# Changes to a nanobody modelled against YjbR

A tryptophan in a loop of the YjbR protein from Actinopolymorpha sits beside a helical surface rich in glutamate and alanine, the site examined here. The binder is a nanobody (VHH). Every structure and outcome below is computed, and no design has been made or assayed.

Target sequence: MNSDQVRELAASFPGAEEYDHGGRPSFRVHGRPRFASGLDENGISLMPGEDAIREAVAEWPEICTEDWHGRRLVSVRVAYPRLPDAVVVELVTEAWAHRAPARLVRAYKARPAHEA

Starting nanobody: QVQLQQSGGGLVQAGGSLRLSCAASGRPLSLRTLGWFRQAPGKEREFVGGIRLALGRTTYADSVRGRFTISRDDAKATVYLQMNSLKPEDTAVYYCATSFRFFISRDEDDYDIWGQGTQVTVSS

Computed backbone of the complex, before any changes:
């Protein structure tokens, strides 16, 4: 995927909104803490939760980089041009689901399964 | 609606082996991951291990790594937990659960549909 496609994907989720953070596109749901930040042509930082971060880094150690705030594992920096498109979609979806209100996540789960 | 039916529990001596089954039925709605949890008497429910159903990748709690193996049979819509080198500390009710999440979560609150539970008892 290119940066325009990733930007469109991140904005496509229920309640998602883009805002400027440090001169780069970032994404949040209804003013809650961001689920994605620092989008540029080379990467994006995602907040999919500690379990997903550890799994992504273990599977793609040269493409995904952990980011720590003190002792908290907060985000993963993802070089999305080097990942399969399906994996990028999975990581951004997981990040949104981690930070979105429970009611939006439940409504999203109720959508027809297009990949089943 | 997806339903999970568990089987395979029981009593086994320390050092023994047991295989648990978790069979899915009904119309799947975005089933992406399956997790195994256990609850010993007087303790909180804890994560045991999980599987990403599309890719077959697995993750385990440190306490069971190297002894437990998760596998699947897609034709039977069934996930297995093979438990080897069992210890008395493994005695618990074991639960399987599914989530729409793509990545395995250790947080039980991320799971939507739960099996009924299966007792495993490991004697000294």
């Amino acid at each position: 995927m290119n940066s325009d496609q990733v930007r469109e994907l991140a904005a496509s989720f229920p309640g998602a909104e883009e805002y400027d953070h440090g001169g780069r596109p970032s994404f949040r749901v209804h003013g809650r803490p961001r689920f994605a930040s620092g989008l540029d042509e080379n990467g994006i930082s995602l907040m999919p939760g500690e379990d997903a971060i550890r799994e992504a880094v273990a599977e793609w150690p040269e493409i995904c980089t952990e980011d720590w705030h003190g002792r908290r594992l907060v985000s993963v920096r993802v070089a999305y041009p080097r990942l399969p498109d399906a994996v990028v979609v999975e990581l951004v979806t997981e990040a949104w689901a981690h930070r979105a209100p429970a009611r939006l996540v439940r409504a999203y789960k109720a959508r027809p399964a297009h990949e089943a | 609606q997806v339903q999970l039916q568990q089987s395979g529990g029981g009593l086994v001596q320390a050092g023994g082996s047991l295989r648990l089954s978790c069979a899915a039925s009904g119309r799947p709605l975005s089933l992406r991951t399956l997790g195994w949890f256990r609850q010993a008497p007087g303790k909180e429910r804890e994560f045991v291990g999980g599987i990403r159903l599309a890719l077959g990748r697995t993750t385990y709690a440190d306490s069971v790594r190297g002894r437990f193996t998760i596998s699947r049979d897609d034709a039977k819509a069934t996930v297995y937990l093979q438990m080897n080198s069992l210890k008395p500390e493994d005695t618990a009710v074991y639960y399987c659960a599914t989530s729409f999440r793509f990545f395995i979560s250790r947080d039980e609150d991320d799971y939507d549909i739960w099996g009924q539970g299966t007792q495993v008892t490991v004697s000294s």

Numbering is sequential along each chain and follows no antibody scheme. Target residues are labelled as such, and all others belong to the nanobody. Each mutant is built on, and compared with, the current lead. At first this is the starting nanobody, which has no reliably modelled position on the target.

## 1. p.Phe102Val, p.Ser105Asn and p.Arg106Lys

These changes fall in CDR3, the third binding loop, whose original contacts are undefined. The mutant ranks lower than the start. Its placement is also uncertain, so no contact explains the difference.

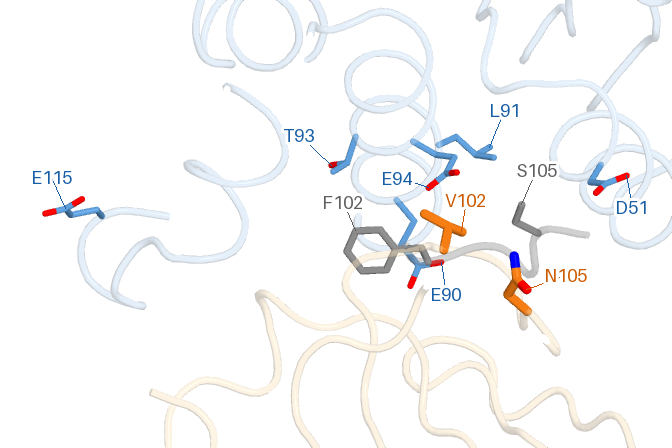
Changes p.Phe102Val and p.Ser105Asn with target Asp51, Glu90 and Glu94; close-ups show old side chains in gray, new ones in orange and target residues in blue. Here and below, any dashes link polar atoms that lie close in one sampled model; the text goes by what most predictions agree on, which may be fewer bonds.

## 2. p.Arg32Lys, p.Arg101Leu and p.Phe102Tyr

One change in CDR1 joins two in CDR3, again at residues without assignable partners. The combination is predicted to be deleterious. The nanobody still finds no dependable position, leaving the cause unknown.

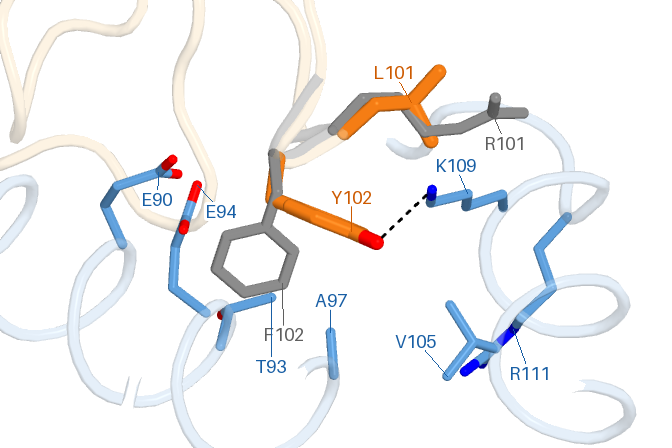
Changes p.Phe102Tyr and p.Arg101Leu, with the old binder superposed on the new pose, beside target Glu90, Glu94 and Lys109.

## 3. p.Phe100Trp, p.Arg101Leu and p.Ser105Arg

Three CDR3 residues with no established contacts are replaced. The result is a large predicted gain, and this mutant becomes the current lead.

A defined interface appears. Trp100 rests against target Thr93, Ala97, Tyr108 and Lys109, and Leu101 against target Glu94. Arg105 forms a salt bridge with target Glu94, lies along target Asp51 and hydrogen-bonds to the backbone of target Pro48. A broad ring on a partly nonpolar patch and a positive charge among acids both plausibly help, but their contributions cannot be separated.

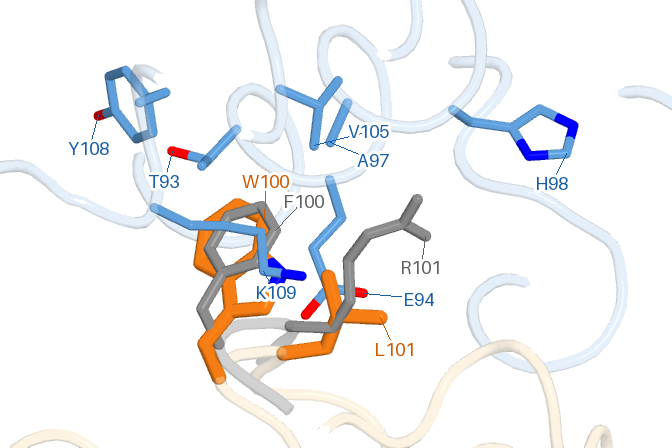
Changes p.Phe100Trp and p.Arg101Leu with target Thr93, Glu94, Ala97, Tyr108 and Lys109.

## 4. p.Ile104Leu

Ile104 in CDR3 only grazes target Asp51 and Glu55. Its isomer leucine ranks lower. The same faint contacts remain and do not explain the result, although isoleucine's branch near the backbone may help shape the loop.

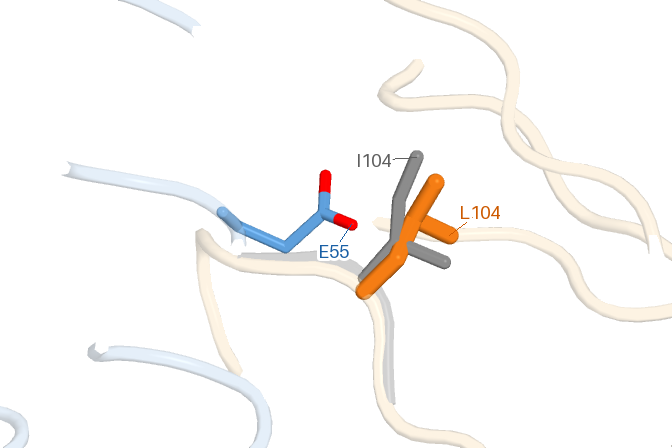
Change p.Ile104Leu beside target Glu55.

## 5. p.Leu101Tyr

Leu101 leans on target Glu94. Tyrosine here is predicted to strengthen binding, and the change is carried forward into the current lead.

Tyr101 keeps that contact and also reaches target Lys109, while Phe103 gains contact with target Glu90. The longer, flat side chain probably covers the carbon stems of both charged residues, with a hydroxyl suited to their polar surroundings.

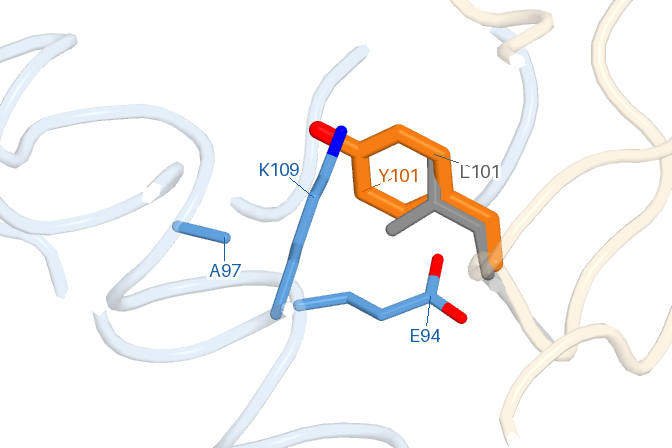
Change p.Leu101Tyr with target Glu94, Ala97 and Lys109.

## 6. p.Arg52Ser, p.Phe102Leu and p.Asp112Glu

Arg52 in CDR2 pairs with target Glu59. In CDR3, Phe102 lies against target Glu90 and makes a backbone hydrogen bond to target Glu94, while Asp112 brushes target Lys109. Together the replacements give a predicted loss.

Leu102 preserves the contacts of Phe102, and Glu112 gains a salt bridge to target Lys109. However, Ser52 has no stable partner, and Arg57 also leaves target Glu59. Losing the charge pairing at that glutamate may outweigh the new bridge.

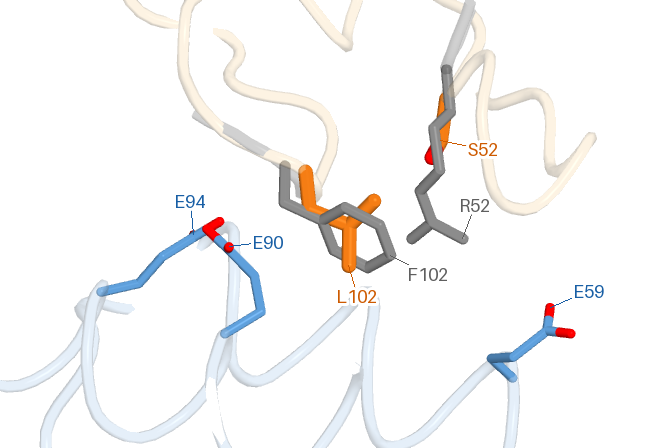
Changes p.Phe102Leu and p.Arg52Ser with target Glu59, Glu90 and Glu94.

## 7. p.Arg32Lys, p.Tyr101Phe and p.Phe102Tyr

Arg32 forms a salt bridge with target Glu90, Tyr101 spans target Glu94 and Lys109, and Phe102 meets target Glu90 and Glu94. This mutant ranks far lower than the current lead.

Tyr102 adds contact with target Thr93, but Lys32 makes no lasting contact and Phe101 no longer reaches target Lys109. Arg52 picks up target Glu55 and Glu90, while Arg57 and Thr59 release target Glu55. Any of these shifts could contribute.

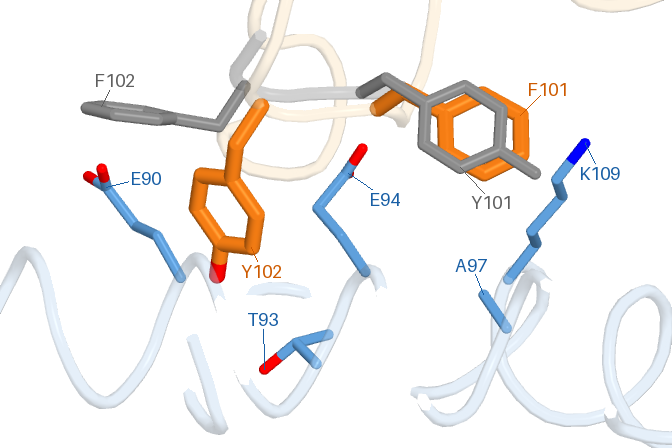
Changes p.Phe102Tyr and p.Tyr101Phe with target Glu90, Thr93, Glu94 and Lys109.

## 8. p.Tyr101Asp

Aspartate replaces the ring lying across target Glu94 and Lys109. The change is computed to be strongly unfavorable, and the nanobody can no longer be placed with confidence. A short acidic side chain probably both gives up the packing and repels target Glu94.

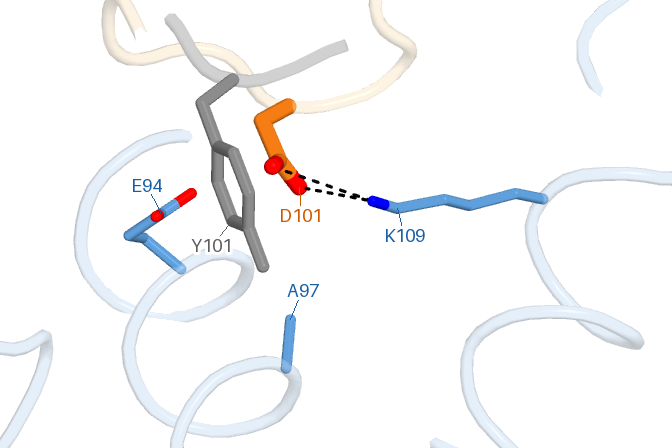
Change p.Tyr101Asp with target Glu94, Ala97 and Lys109.

## 9. p.Tyr101Ala

The same ring, in contact with target Glu94 and Lys109, is cut back to a methyl group. A large predicted loss follows.

Ala101 scarcely reaches target Glu94, and Phe103 loses both its contact with target Glu90 and its backbone hydrogen bond to target Glu94. Since no charge is introduced, bulk itself seems to matter, perhaps by supporting the neighboring loop.

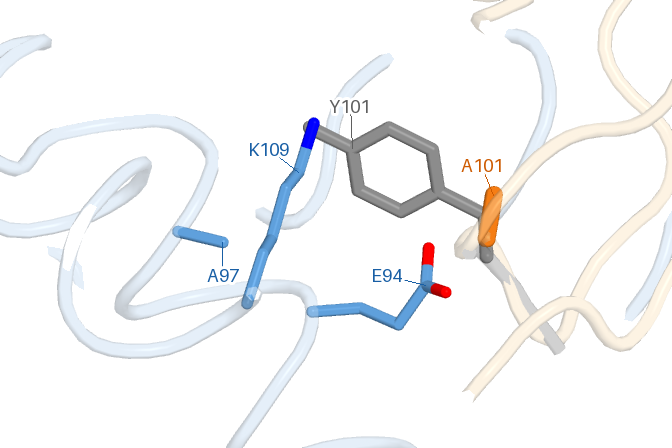
Change p.Tyr101Ala with target Glu94, Ala97 and Lys109.

## 10. p.Phe103Tyr

Phe103 in CDR3 nestles among target Ala52, Glu55, Ala56, Trp60, Glu90, Leu91 and Glu94, with a backbone hydrogen bond to the last. Adding a hydroxyl is predicted to weaken binding greatly.

Tyr103 loses target Ala56, Trp60 and Glu90, along with the hydrogen bond. Salt bridges from Arg32 to target Glu90 and from Arg57 to target Glu55 also disappear. The pocket's nonpolar floor probably has neither room nor a partner for the hydroxyl.

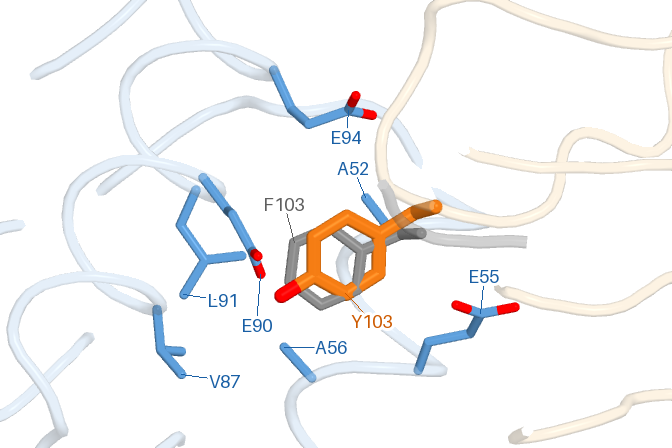
Change p.Phe103Tyr with target Ala52, Glu55, Ala56, Leu91 and Glu94.

## 11. p.Leu29Phe, p.Phe103Tyr and p.Ile104Tyr

Leu29 in CDR1 skims target Ala113, Phe103 fills the pocket by target Trp60, and Ile104 now rests on target Glu55. With all three replaced, the design ranks much lower.

Phe29 finds no steady partner, and Tyr104 stays on target Glu55. Tyr103 again falls short of target Ala56 and Trp60. That change is the likeliest cause, given its effect alone in mutant 10.

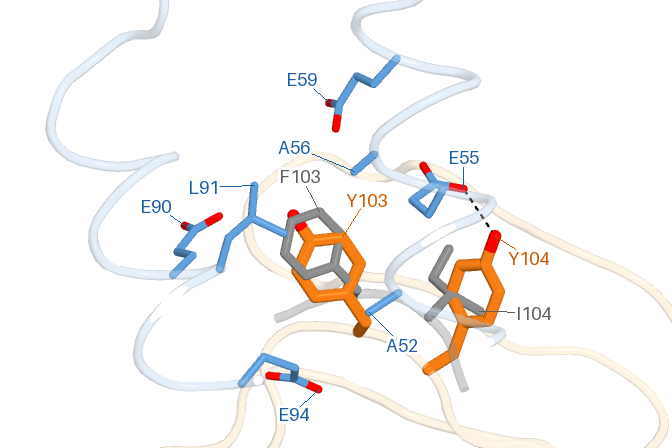
Changes p.Phe103Tyr and p.Ile104Tyr with target Ala52, Glu55, Ala56 and Leu91.

## 12. p.Arg32Lys, p.Phe103Trp and p.Asp112Phe

Arg32 pairs with target Glu90, Phe103 occupies the pocket, and Asp112 lightly touches target Lys109. The set is predicted to be highly deleterious.

Lys32 keeps the salt bridge this time, and Phe112 has no consistent contact. Trp103 remains in the pocket, trading target Glu90 for target Val87. Elsewhere, Trp100 loses target Ala97, Arg105 loses target Asp51, and Arg57 loses its bridge to target Glu59. The larger ring may displace the loop, though its effect is not isolated.

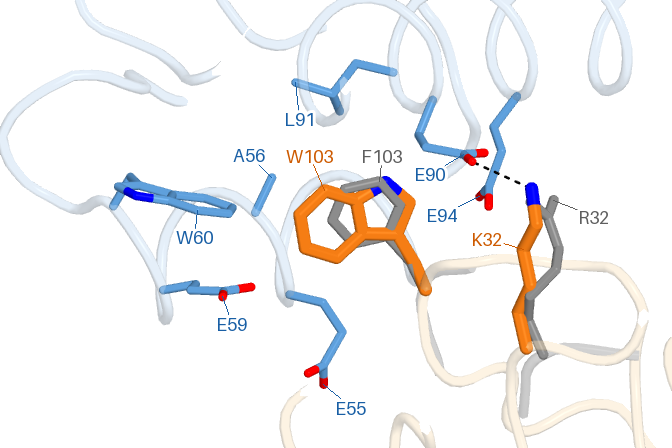
Changes p.Phe103Trp and p.Arg32Lys with target Ala56, Trp60, Glu90 and Leu91.

## 13. p.Phe102His

Phe102 sets its ring against target Glu90 and bonds through its backbone to target Glu94. Histidine brings a large predicted loss.

Both contacts survive, but Arg52 replaces Arg32 as the partner of target Glu90. These contacts do not readily account for so large an effect. The smaller, more polar ring may support the surrounding loops less well.

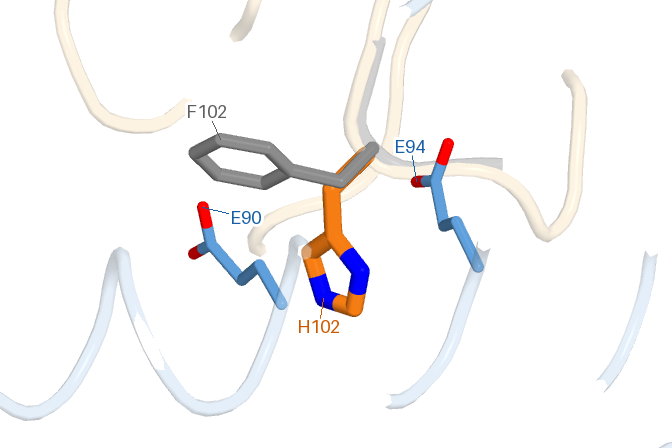
Change p.Phe102His with target Glu90 and Glu94.

## 14. p.Arg57Tyr

Arg57 in CDR2 forms salt bridges with target Glu55 and Glu59. Tyrosine in its place is computed to be unfavorable.

The ring touches both glutamates but offers no countercharge. Thr59 loses its hydrogen bond to target Glu55, which instead engages Arg52 and the Ile104 backbone. Packing alone appears to be an incomplete substitute for charge pairing here.

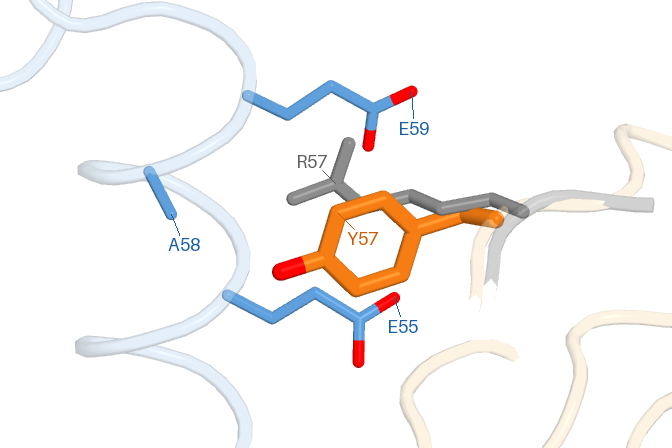
Change p.Arg57Tyr with target Glu55, Ala58 and Glu59.

## 15. p.Arg32Ser, p.Phe103Tyr and p.Asp110Glu

Arg32 bridges to target Glu90, Phe103 reaches target Trp60, and Asp110 in CDR3 sits near the like charge of target Asp51. The mutant ranks far below the current lead.

Neither Ser32 nor Glu110 holds a target contact, and Tyr103 repeats its reduced packing. Arg57 loses its bridges to target Glu55 and Glu59. Any relief of repulsion at position 110 is probably masked by these losses.

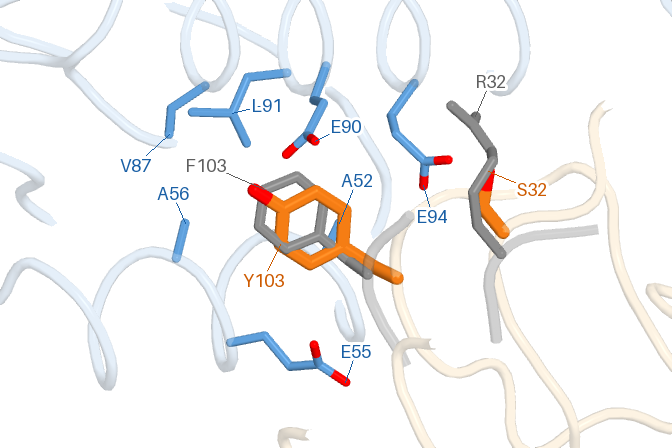
Changes p.Phe103Tyr and p.Arg32Ser with target Ala52, Glu55, Glu90 and Leu91.

## 16. p.Ile104Lys

Lysine replaces the isoleucine resting against target Glu55. The change is predicted to weaken binding sharply.

Lys104 makes a salt bridge and a backbone hydrogen bond to target Glu55, and Arg52 joins it there. However, Arg57 and Thr59 lose their hold on that residue. The new charge may simply displace existing partners, while also giving up whatever loop support isoleucine provides.

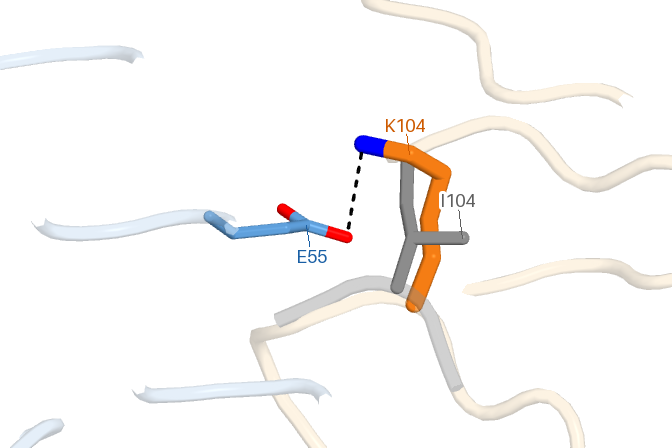
Change p.Ile104Lys beside target Glu55.

## The final design

Mutant 5 is the best design overall. It carries p.Phe100Trp, p.Arg101Tyr and p.Ser105Arg relative to the start, ranks far higher, and has a confidently modelled interface.

Final sequence: QVQLQQSGGGLVQAGGSLRLSCAASGRPLSLRTLGWFRQAPGKEREFVGGIRLALGRTTYADSVRGRFTISRDDAKATVYLQMNSLKPEDTAVYYCATSWYFFIRRDEDDYDIWGQGTQVTVSS

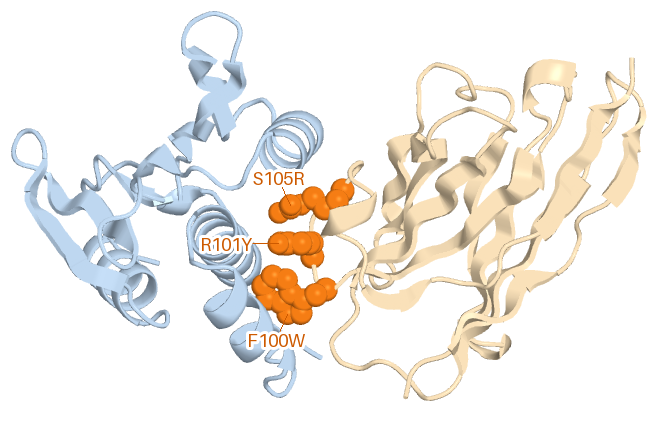
The whole final complex, with the target in pale blue, the binder in pale orange and side chains that differ from the start as orange spheres.

## What this target wants from a binder

The predictions favor an aromatic CDR3 flanked by arginines. Phe103 fills the pocket lined by target Ala52, Ala56, Trp60 and Leu91. Trp100 covers the patch around target Ala97 and Tyr108, Tyr101 spans target Glu94 and Lys109, and Phe102 lies against target Glu90. The backbones of Phe102 and Phe103 hydrogen-bond to target Glu94, and isoleucine is the preferred residue among those tried at position 104.

Around this core, the models pair positive charges with target acids: Arg32 with Glu90, Arg52 with Glu59, Arg57 with Glu55 and Glu59, and Arg105 with Glu94. Thr59 adds a hydrogen bond to target Glu55, and the Arg106 backbone adds one to target Asp51. Among these residues, only Arg57 is changed alone.

The predictions disfavor a hydroxyl, and possibly extra bulk, at position 103, a small or acidic residue at 101, histidine at 102 and loss of charge at 57. They also argue against adding a salt bridge where, as with Lys104, it comes at the expense of existing contacts.